The target is a zinc-ribbon domain-containing protein from Micrococcaceae, and the sequence used here may be just one domain of it. The site lies where two helical stretches meet a short piece of strand and its neighboring loops, offering a hydrophobic patch with charged residues around it. The binder is a 125-residue nanobody (VHH), numbered sequentially rather than by an antibody scheme.

Target sequence: MAWQDPGLAAEWSPSNPLSAWDVRPHAATPFLPQWICATNPSHVWDSPLSARSNGAECPDCREAGKSKVELAHFAAAKEIFKGARSGANLRSKQFSTRKNWTADIYAKVDGKELVIEYDGAYWHSAPAKIITDERKTLDLLAAGFLVIRLREDGLPRLPIHHQHYREIRVYSSAPRPKTAMEAIAGWLNQL

Starting nanobody: QVQLQESGGGLVQAGGSLRLSCAASGRTDSTKIMGWFRQAPGKEREFVAAILLSSGLTKYVDSVKGRFTISRDNSKNTVYLEMNSLKPEDTAVYYCGAMNRKYLYDITEDDVAYWGQGTQVTVSS

Here is the predicted structure of the unmutated complex.
Amino acid sequence: MAWQDPGLAAEWSPSNPLSAWDVRPHAATPFLPQWICATNPSHVWDSPLSARSNGAECPDCREAGKSKVELAHFAAAKEIFKGARSGANLRSKQFSTRKNWTADIYAKVDGKELVIEYDGAYWHSAPAKIITDERKTLDLLAAGFLVIRLREDGLPRLPIHHQHYREIRVYSSAPRPKTAMEAIAGWLNQL
Amino acid sequence: QVQLQESGGGLVQAGGSLRLSCAASGRTDSTKIMGWFRQAPGKEREFVAAILLSSGLTKYVDSVKGRFTISRDNSKNTVYLEMNSLKPEDTAVYYCGAMNRKYLYDITEDDVAYWGQGTQVTVSS
Repeated sequence: MAWQDPGLAAEWSPSNPLSAWDVRPHAATPFLPQWICATNPSHVWDSPLSARSNGAECPDCREAGKSKVELAHFAAAKEIFKGARSGANLRSKQFSTRKNWTADIYAKVDGKELVIEYDGAYWHSAPAKIITDERKTLDLLAAGFLVIRLREDGLPRLPIHHQHYREIRVYSSAPRPKTAMEAIAGWLNQL
Repeated sequence: QVQLQESGGGLVQAGGSLRLSCAASGRTDSTKIMGWFRQAPGKEREFVAAILLSSGLTKYVDSVKGRFTISRDNSKNTVYLEMNSLKPEDTAVYYCGAMNRKYLYDITEDDVAYWGQGTQVTVSS
């Protein structure tokens, strides 16, 4: 697991009976693995390896990580993109990194699939998360999704050059969720 | 509070051309998009073309791409639909619509705030 999914291996607890080197991604294990959140080491939980490999994330981050700002962006997306969904589980044969990815915001627009990701600076600055964010974005683009990343100030740009990819800078201290969604809609008008 | 007057419909042979006009009057300051829908007998009204009045960006249904051109003259509050290479399947009542939204994707008749009365286009074989 460790070289195939270094971000996942980084959260593998040393108190598990086997090391991250002794397990395969997606494998069933004869024990329930313990995980330590790489972003906040006080977050400790149990989850099957298969669930983690399929995209299950730290539950304490997920509950706390539905920040007021992220919820405001989803509410603004629903006003503009009919049928927008939060936390959509996406599958495609074109994904090369994982079988599934979870989208913060998903909508179908003119028959095209749109993914909008909110990247908080605290959660997305870790090197392993940056690698995962890049791989997720490339998988989605290869599968034909349109991808927007709303990146908080201070985050570096991902090294991705694709006509269906765009980054929009956002600020958690001065959030403009309607403005961000209008900018996305304006970009879609030009495709 | 917006009135739409369509003109330019009629009978034409297949392969022919027609130019529809839609003049808007009244309180047009909230209108961001104008467009055309059509309804063939026994079918639901379908989107044909739209133009974003501020920029001139356009959107078409796939079946008319390359044959129809929507344009605007903001000084006259008028939009036009130039229909070329007409086919019998283009036979319908064509309606002008004014929309307050500024986004060209997923336009449906529910987005239309004001409708014209419609103009008949008949394409004979």

Nothing here is measured in the laboratory: the structures and all effects on binding are a model's predictions.

The starting design engages mainly through CDR3. Its Tyr103 and Tyr105 together cover target Ile80, Phe81, Val109, Glu182, Ala185 and Leu188, while the backbones of binder Lys102 and Leu104 hydrogen-bond to target Asn189. Binder Asp106 hydrogen-bonds to target Asp110. Two salt bridges join binder Lys59 to target Asp110 and binder Asp111 to target Lys82. Each trial mutates the best design so far and is compared with it.

## Trial 1

K102R + Y103A + L104V ranks worse than the starting design. In CDR3, alanine removes the ring that lies against target Ile80, Glu182 and Ala185, and the other mutations alter both residues whose backbones bond to target Asn189. The variant has no reliable modelled placement. Lost ring surface is a plausible cause, but the three effects cannot be separated.

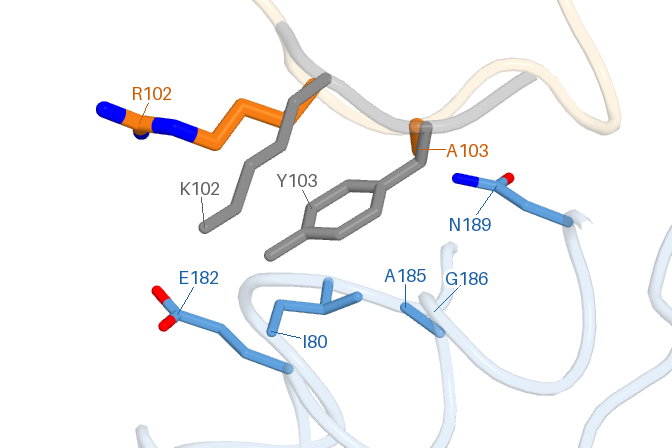
Y103A and K102R overlaid on the earlier pose near target Ile80, Glu182 and Asn189, with old side chains gray, new ones orange and target residues blue. These views use one predicted model apiece and draw its polar contacts as dashes; the text goes by what most predictions agree on, which may be fewer bonds.

## Trial 2

The calculation favors I33L + K102S + Y105F, which becomes the best design so far. Binder Phe105 gives up tyrosine's hydrogen bond to the backbone of target Ile80 and instead rests against that residue, as well as Phe81, Val109, Ala185 and Leu188. A plain ring may suit these nonpolar surroundings. Binder Ser102 keeps the backbone bond to target Asn189, and position 33 in CDR1 makes no consistent contact before or after. No single mutation can be credited.

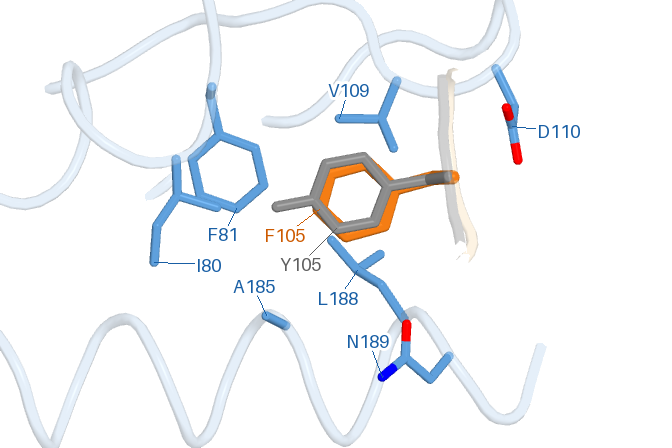
Y105F among target Ile80, Phe81, Val109, Ala185 and Leu188.

## Trial 3

L52M + L104D + F105M ranks far worse, and the model cannot place the variant with confidence. Binder Leu52, in CDR2, only grazes target Asn189, whereas Leu104 leans on it and bonds to it through the backbone. Aspartate at 104 puts a charge beside the hydrophobic patch just as position 105 trades its ring for a flexible chain. Either could contribute.

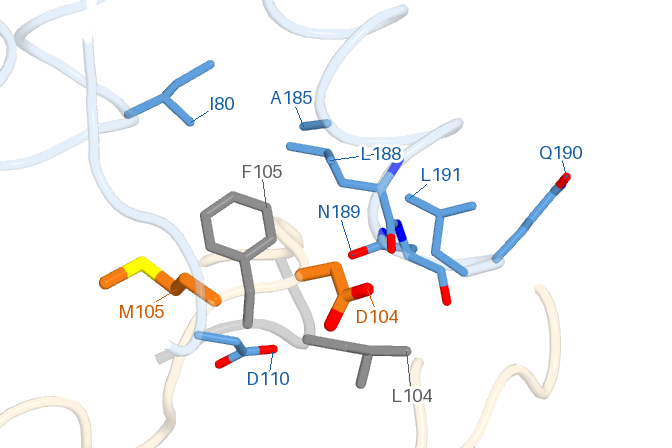
F105M and L104D overlaid on the earlier pose near target Ile80, Leu188 and Asn189.

## Trial 4

L52D + S102R + Y103T + F105Y is strongly disfavored, with no dependable structure to inspect. The mutations add charges at binder positions 52 and 102, both near target Asn189, and replace the ring touching target Ile80 and Ala185 with a small threonine. The starting design accommodates Tyr105, so that reversion seems an unlikely explanation by itself.

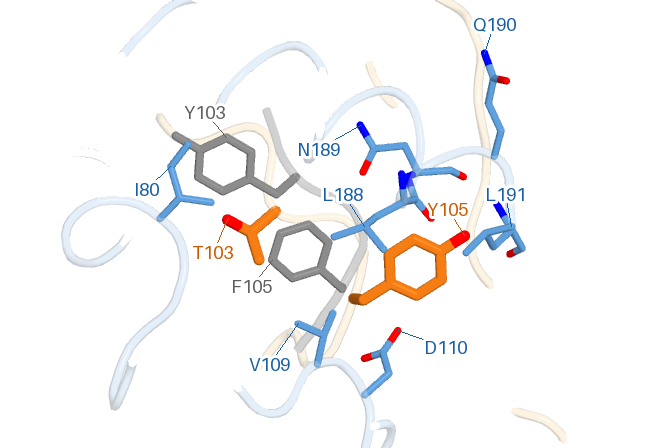
F105Y and Y103T overlaid on the earlier pose near target Ile80, Val109 and Leu188.

## Trial 5

L52I leaves the ranking about the same and is not carried forward. Isoleucine makes fuller contact with target Asn189 than leucine does, without an evident benefit. This edge position appears to tolerate a nonpolar side chain of the same size.

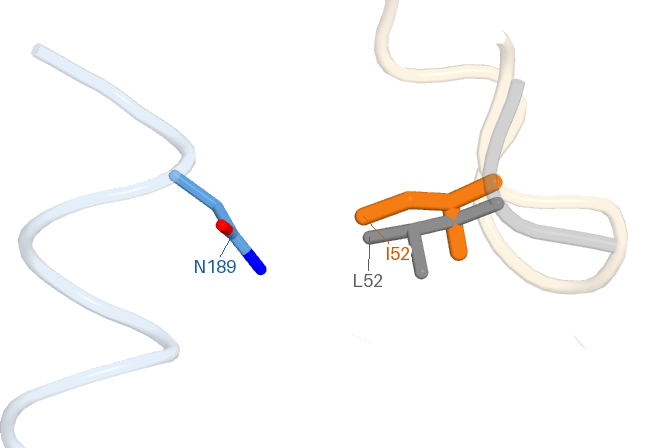
L52I beside target Asn189.

## Trial 6

Y103S alone ranks far worse. Serine is too small and polar to replace tyrosine's broad contact with target Ile80 and Ala185, and the predicted arrangement becomes uncertain. This isolated change suggests that position 103 needs a substantial side chain, which may also account for part of the losses with alanine and threonine.

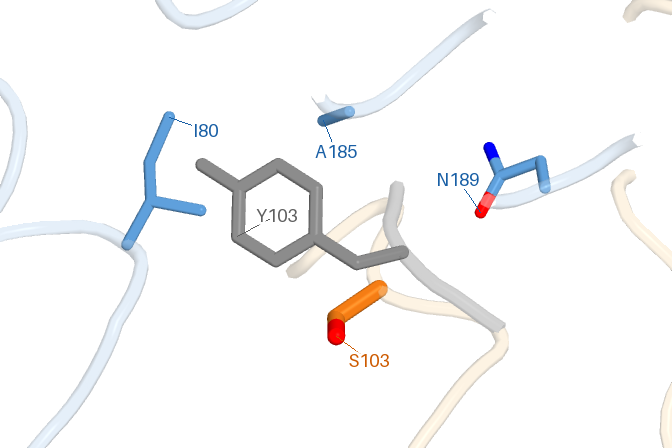
Y103S overlaid on the earlier pose near target Ile80, Ala185 and Asn189.

## Trial 7

The calculation strongly disfavors F105H. Where phenylalanine sits among target Ile80, Phe81, Val109, Ala185 and Leu188, histidine contacts only Asp110. Binder Tyr103 picks up target Phe81 and Val109, but binder Asp106 loses its Val109 contact and its own backbone bond to Asp110. Binder Arg101 also comes near the like-charged target Lys82. A polar ring seems poorly suited to this patch.

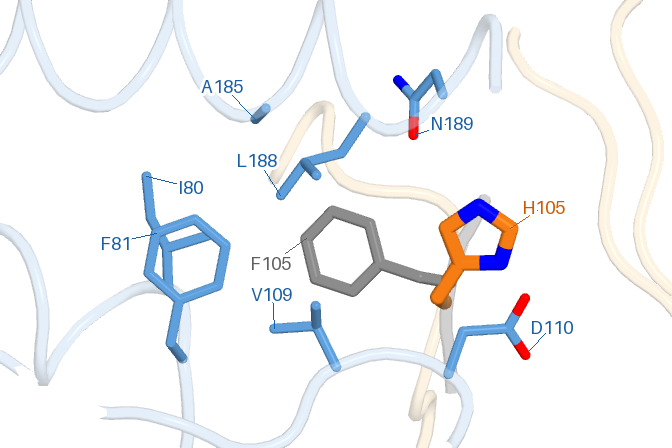
F105H with target Phe81, Val109, Asp110 and Leu188.

## Trial 8

L52V + Y103K + F105L ranks far worse and yields no trustworthy pose. Both CDR3 rings on the hydrophobic patch are removed, and a charged lysine replaces the one against target Ile80 and Ala185. That probably matters more than shortening the peripheral binder Leu52, though the trial cannot establish this.

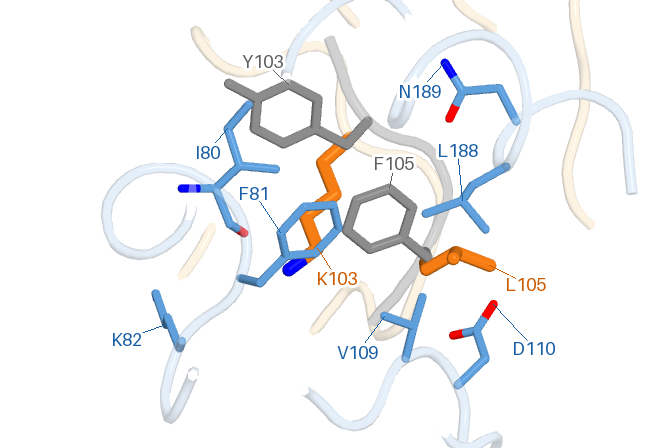
F105L and Y103K overlaid on the earlier pose near target Ile80, Phe81 and Val109.

## Trial 9

D106M is disfavored. Methionine removes the like-charge pairing with target Asp110, keeps the Val109 contact and reaches Lys82. The binder's backbone bond to Asp110 survives, but the hydrogen bond from position 106 to that residue's backbone is lost. The bond may be worth more than relief from the repulsion.

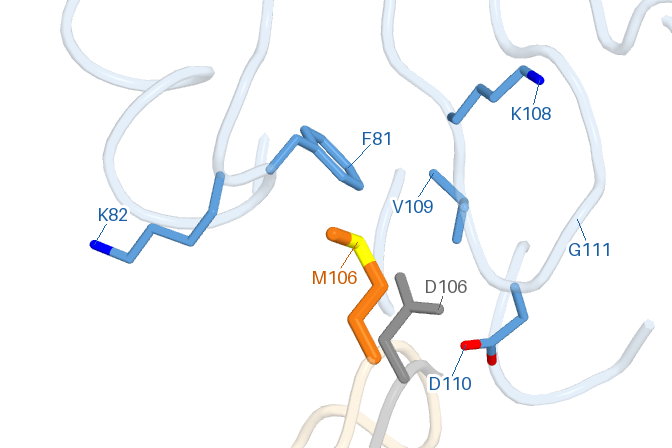
D106M near target Lys82, Val109 and Asp110.

## Trial 10

Y103W ranks better and is carried forward. Tyrosine contacts target Ile80 and Ala185; tryptophan keeps Ile80, leaves Ala185, lies against Lys82 and hydrogen-bonds to the backbone of Lys78. The indole offers both a wider face and an NH donor, which plausibly explains the gain. In this design, binder Leu52, Ser54 and Leu57 all lightly brush target Glu182.

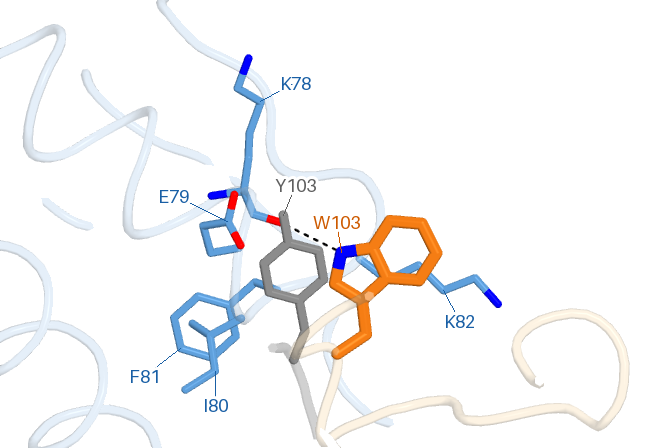
Y103W near target Lys78, Ile80 and Lys82, with the old binder overlaid on the new pose.

## Trial 11

L52V + L57T + W103L ranks worse, and the binder shifts on the target. Its Leu103 moves onto target Ile80, Phe81, Val109, Ala185 and Leu188, giving up the Lys78 bond, while binder Phe105 loses Phe81 and Ala185. Binder Val52 skims target Asn189, and Thr57 contacts it and bonds to Gln190.

Binder Arg101 gains a bond to the backbone of target Ile80 but approaches the positive Lys82, and the salt bridge from binder Lys59 to target Asp110 breaks. The new contacts apparently do not repay those lost.

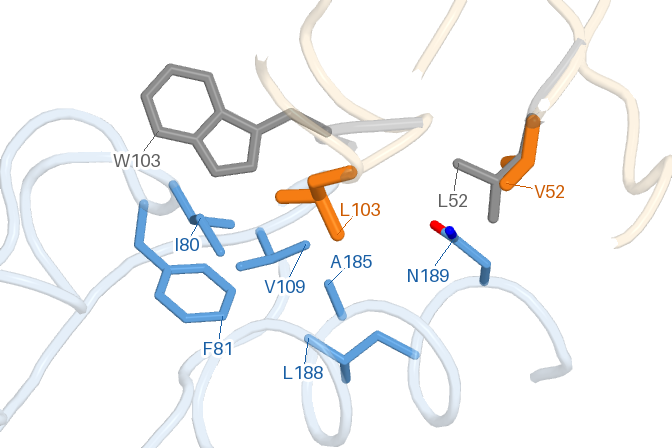
W103L and L52V near target Ile80, Phe81 and Asn189, with the old binder overlaid on the new pose.

## Trial 12

S54R + L57T + D106Y is strongly disfavored, and its placement is unresolved. The two CDR2 mutations alter light contacts around target Glu182. Tyrosine at 106 replaces a compact residue that hydrogen-bonds to target Lys82 and Asp110. Disturbing those bonds would fit the methionine result, but the cause is not isolated.

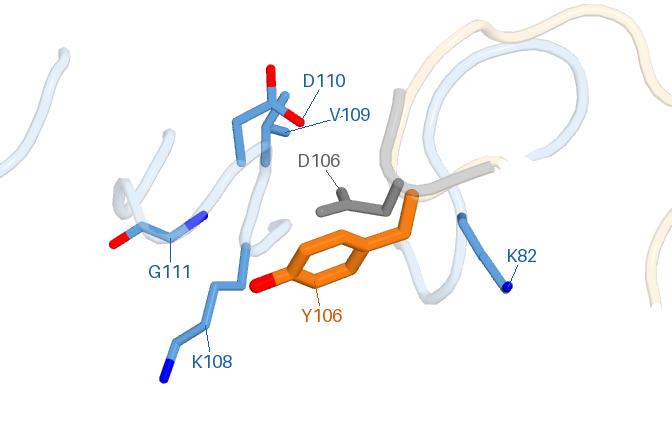
D106Y overlaid on the earlier pose near target Lys82, Val109 and Asp110.

## Trial 13

S54Q + M99S + L104I + F105M is favored and becomes the best design so far. In CDR2, the longer Gln54 reaches target Lys178 with a hydrogen bond, and the unchanged Ser55 gains one to Glu182. In CDR3, Met105 retains target Val109, Ala185, Leu188 and Asn189 but leaves Phe81 and Asp110. Binder Ile104 just grazes target Ile80, and position 99 has no lasting contact in either form. The like-charge approach of binder Asp106 to target Asp110 also disappears.

The new polar contacts may contribute, though credit belongs to the set. Met105 is evidently acceptable here, so its presence in trial 3 does not rule it out.

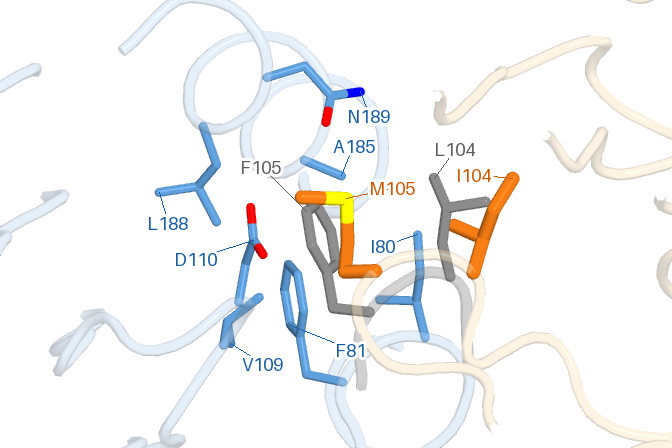
F105M and L104I near target Ile80, Val109, Ala185 and Leu188.

## Trial 14

L52P + I104V + D106E ranks far worse, leaving no credible model of the complex. Binder positions 52 and 104 make only slight contact with the target, but proline could distort CDR2. Glutamate keeps the charge at 106 while adding length, which could upset the bond to the backbone of target Asp110. Neither possibility is tested alone.

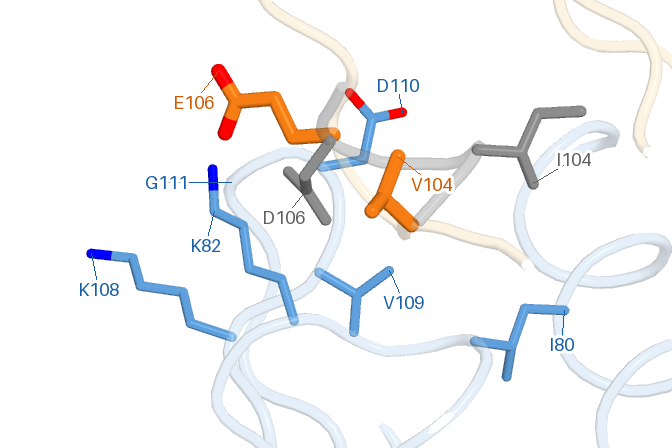
D106E and I104V overlaid on the earlier pose near target Ile80, Lys82 and Asp110.

## Trial 15

L57I, despite its conservative chemistry, is strongly disfavored. Both side chains lie against target Glu182, so the contacts do not explain the result. Branching closer to the backbone might strain this part of CDR2.

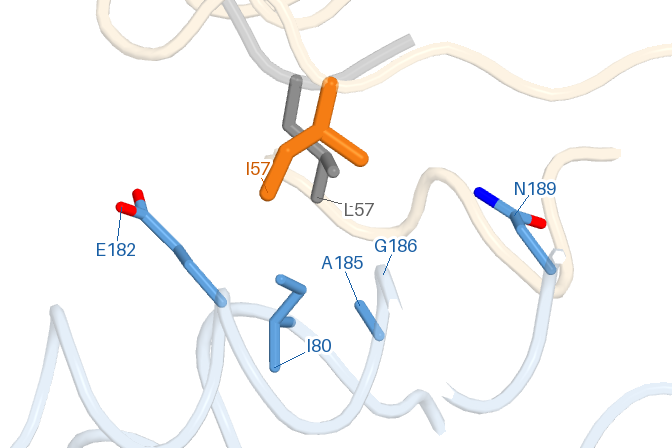
L57I near target Glu182, Ala185 and Gly186.

## Trial 16

L52F ranks far worse. Leucine lightly touches target Ile80 and Glu182, whereas phenylalanine rests more fully on Glu182 alone. Since isoleucine is neutral in an earlier design, the ring may be too bulky here, although the contacts offer no clear explanation.

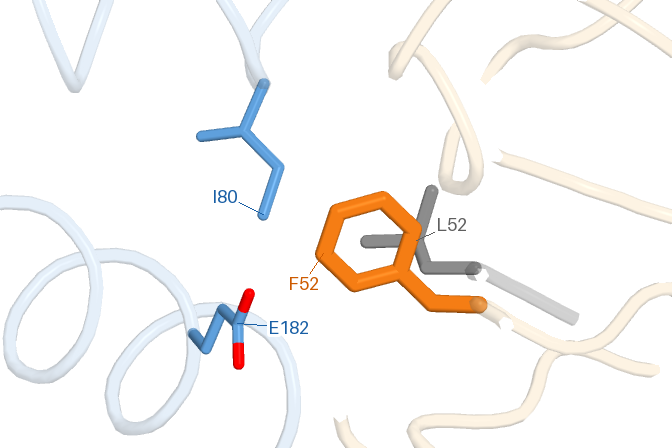
L52F beside target Ile80 and Glu182.

## Trial 17

The calculation strongly disfavors S55Q + L57Y + T58V + I104A and finds no convincing pose. Binder Ser55 and Leu57, which both engage target Glu182, are enlarged. Binder Thr58, whose backbone bonds to target Asn189, loses its hydroxyl, and position 104 shrinks beside target Ile80. Crowding of CDR2 against the helix is one possible cause.

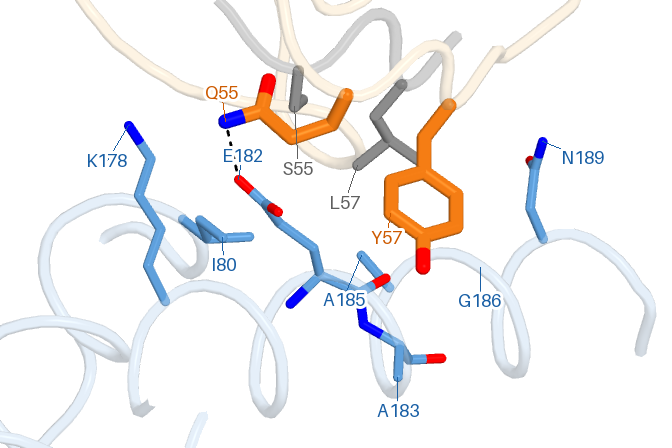
L57Y and S55Q near target Lys178, Glu182 and Asn189.

## Trial 18

L52F + D106Q + D111L ranks far worse, with the binder's position left in doubt. Phe52 is already costly alone. In addition, glutamine replaces the aspartate bonded to the backbone of target Asp110, and leucine cannot form the salt bridge from binder Asp111 to target Lys82. The separate costs of these two changes are unknown.

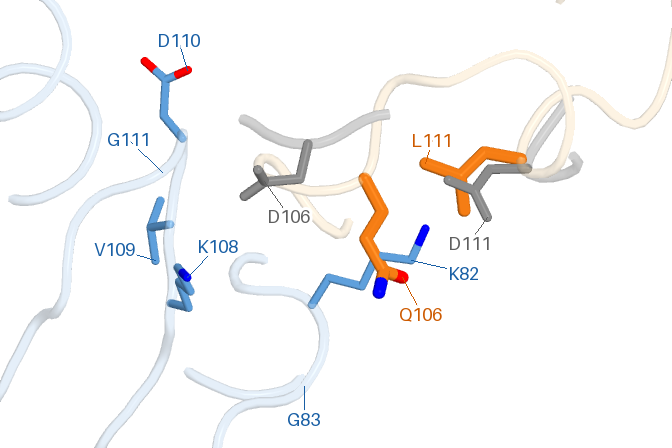
D106Q and D111L overlaid on the earlier pose near target Lys82, Val109 and Asp110.

## What the predictions favor

The best design overall comes from trial 13. It ranks far better than the start and has a confidently predicted interface. It carries I33L + S54Q + M99S + K102S + Y103W + L104I + Y105M, with position 105 changed by way of phenylalanine.

Final nanobody: QVQLQESGGGLVQAGGSLRLSCAASGRTDSTKLMGWFRQAPGKEREFVAAILLQSGLTKYVDSVKGRFTISRDNSKNTVYLEMNSLKPEDTAVYYCGASNRSWIMDITEDDVAYWGQGTQVTVSS

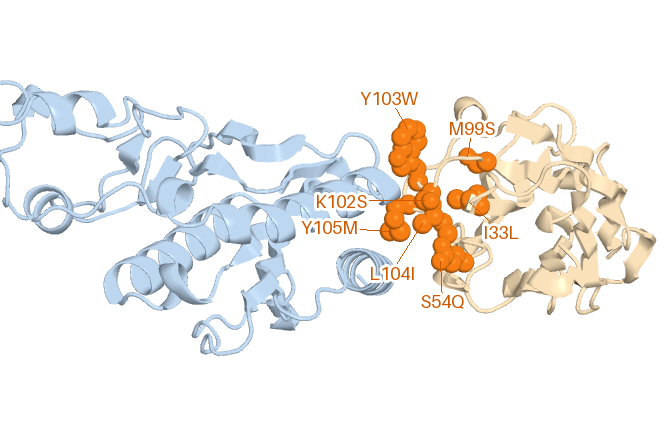
The final complex, with the target pale blue, the binder pale orange and side chains that differ from the start as orange spheres.

The predictions favor two nonpolar anchors in CDR3. At binder position 103, the preference is a large aromatic residue, best of those tried being tryptophan, which covers target Ile80 and Lys82 and bonds to the backbone of Lys78. At 105, phenylalanine and methionine each serve in improved designs, resting on target Val109, Ala185 and Leu188.

Polar contacts surround these anchors. Binder Asp106 bonds to the backbone of target Asp110, and every variant replacing it ranks worse. Binder Lys59 and Asp111 pair with target Asp110 and Lys82, although neither bridge is tested alone. In CDR2, Gln54, Ser55 and the backbone of Thr58 bond to target Lys178, Glu182 and Asn189, respectively. The calculation prefers leucine at 57 and a medium aliphatic side chain at 52.

The clearest changes to avoid, each disfavored on its own, are a small polar residue such as serine at 103, histidine at 105, methionine at 106, isoleucine at 57 and phenylalanine at 52.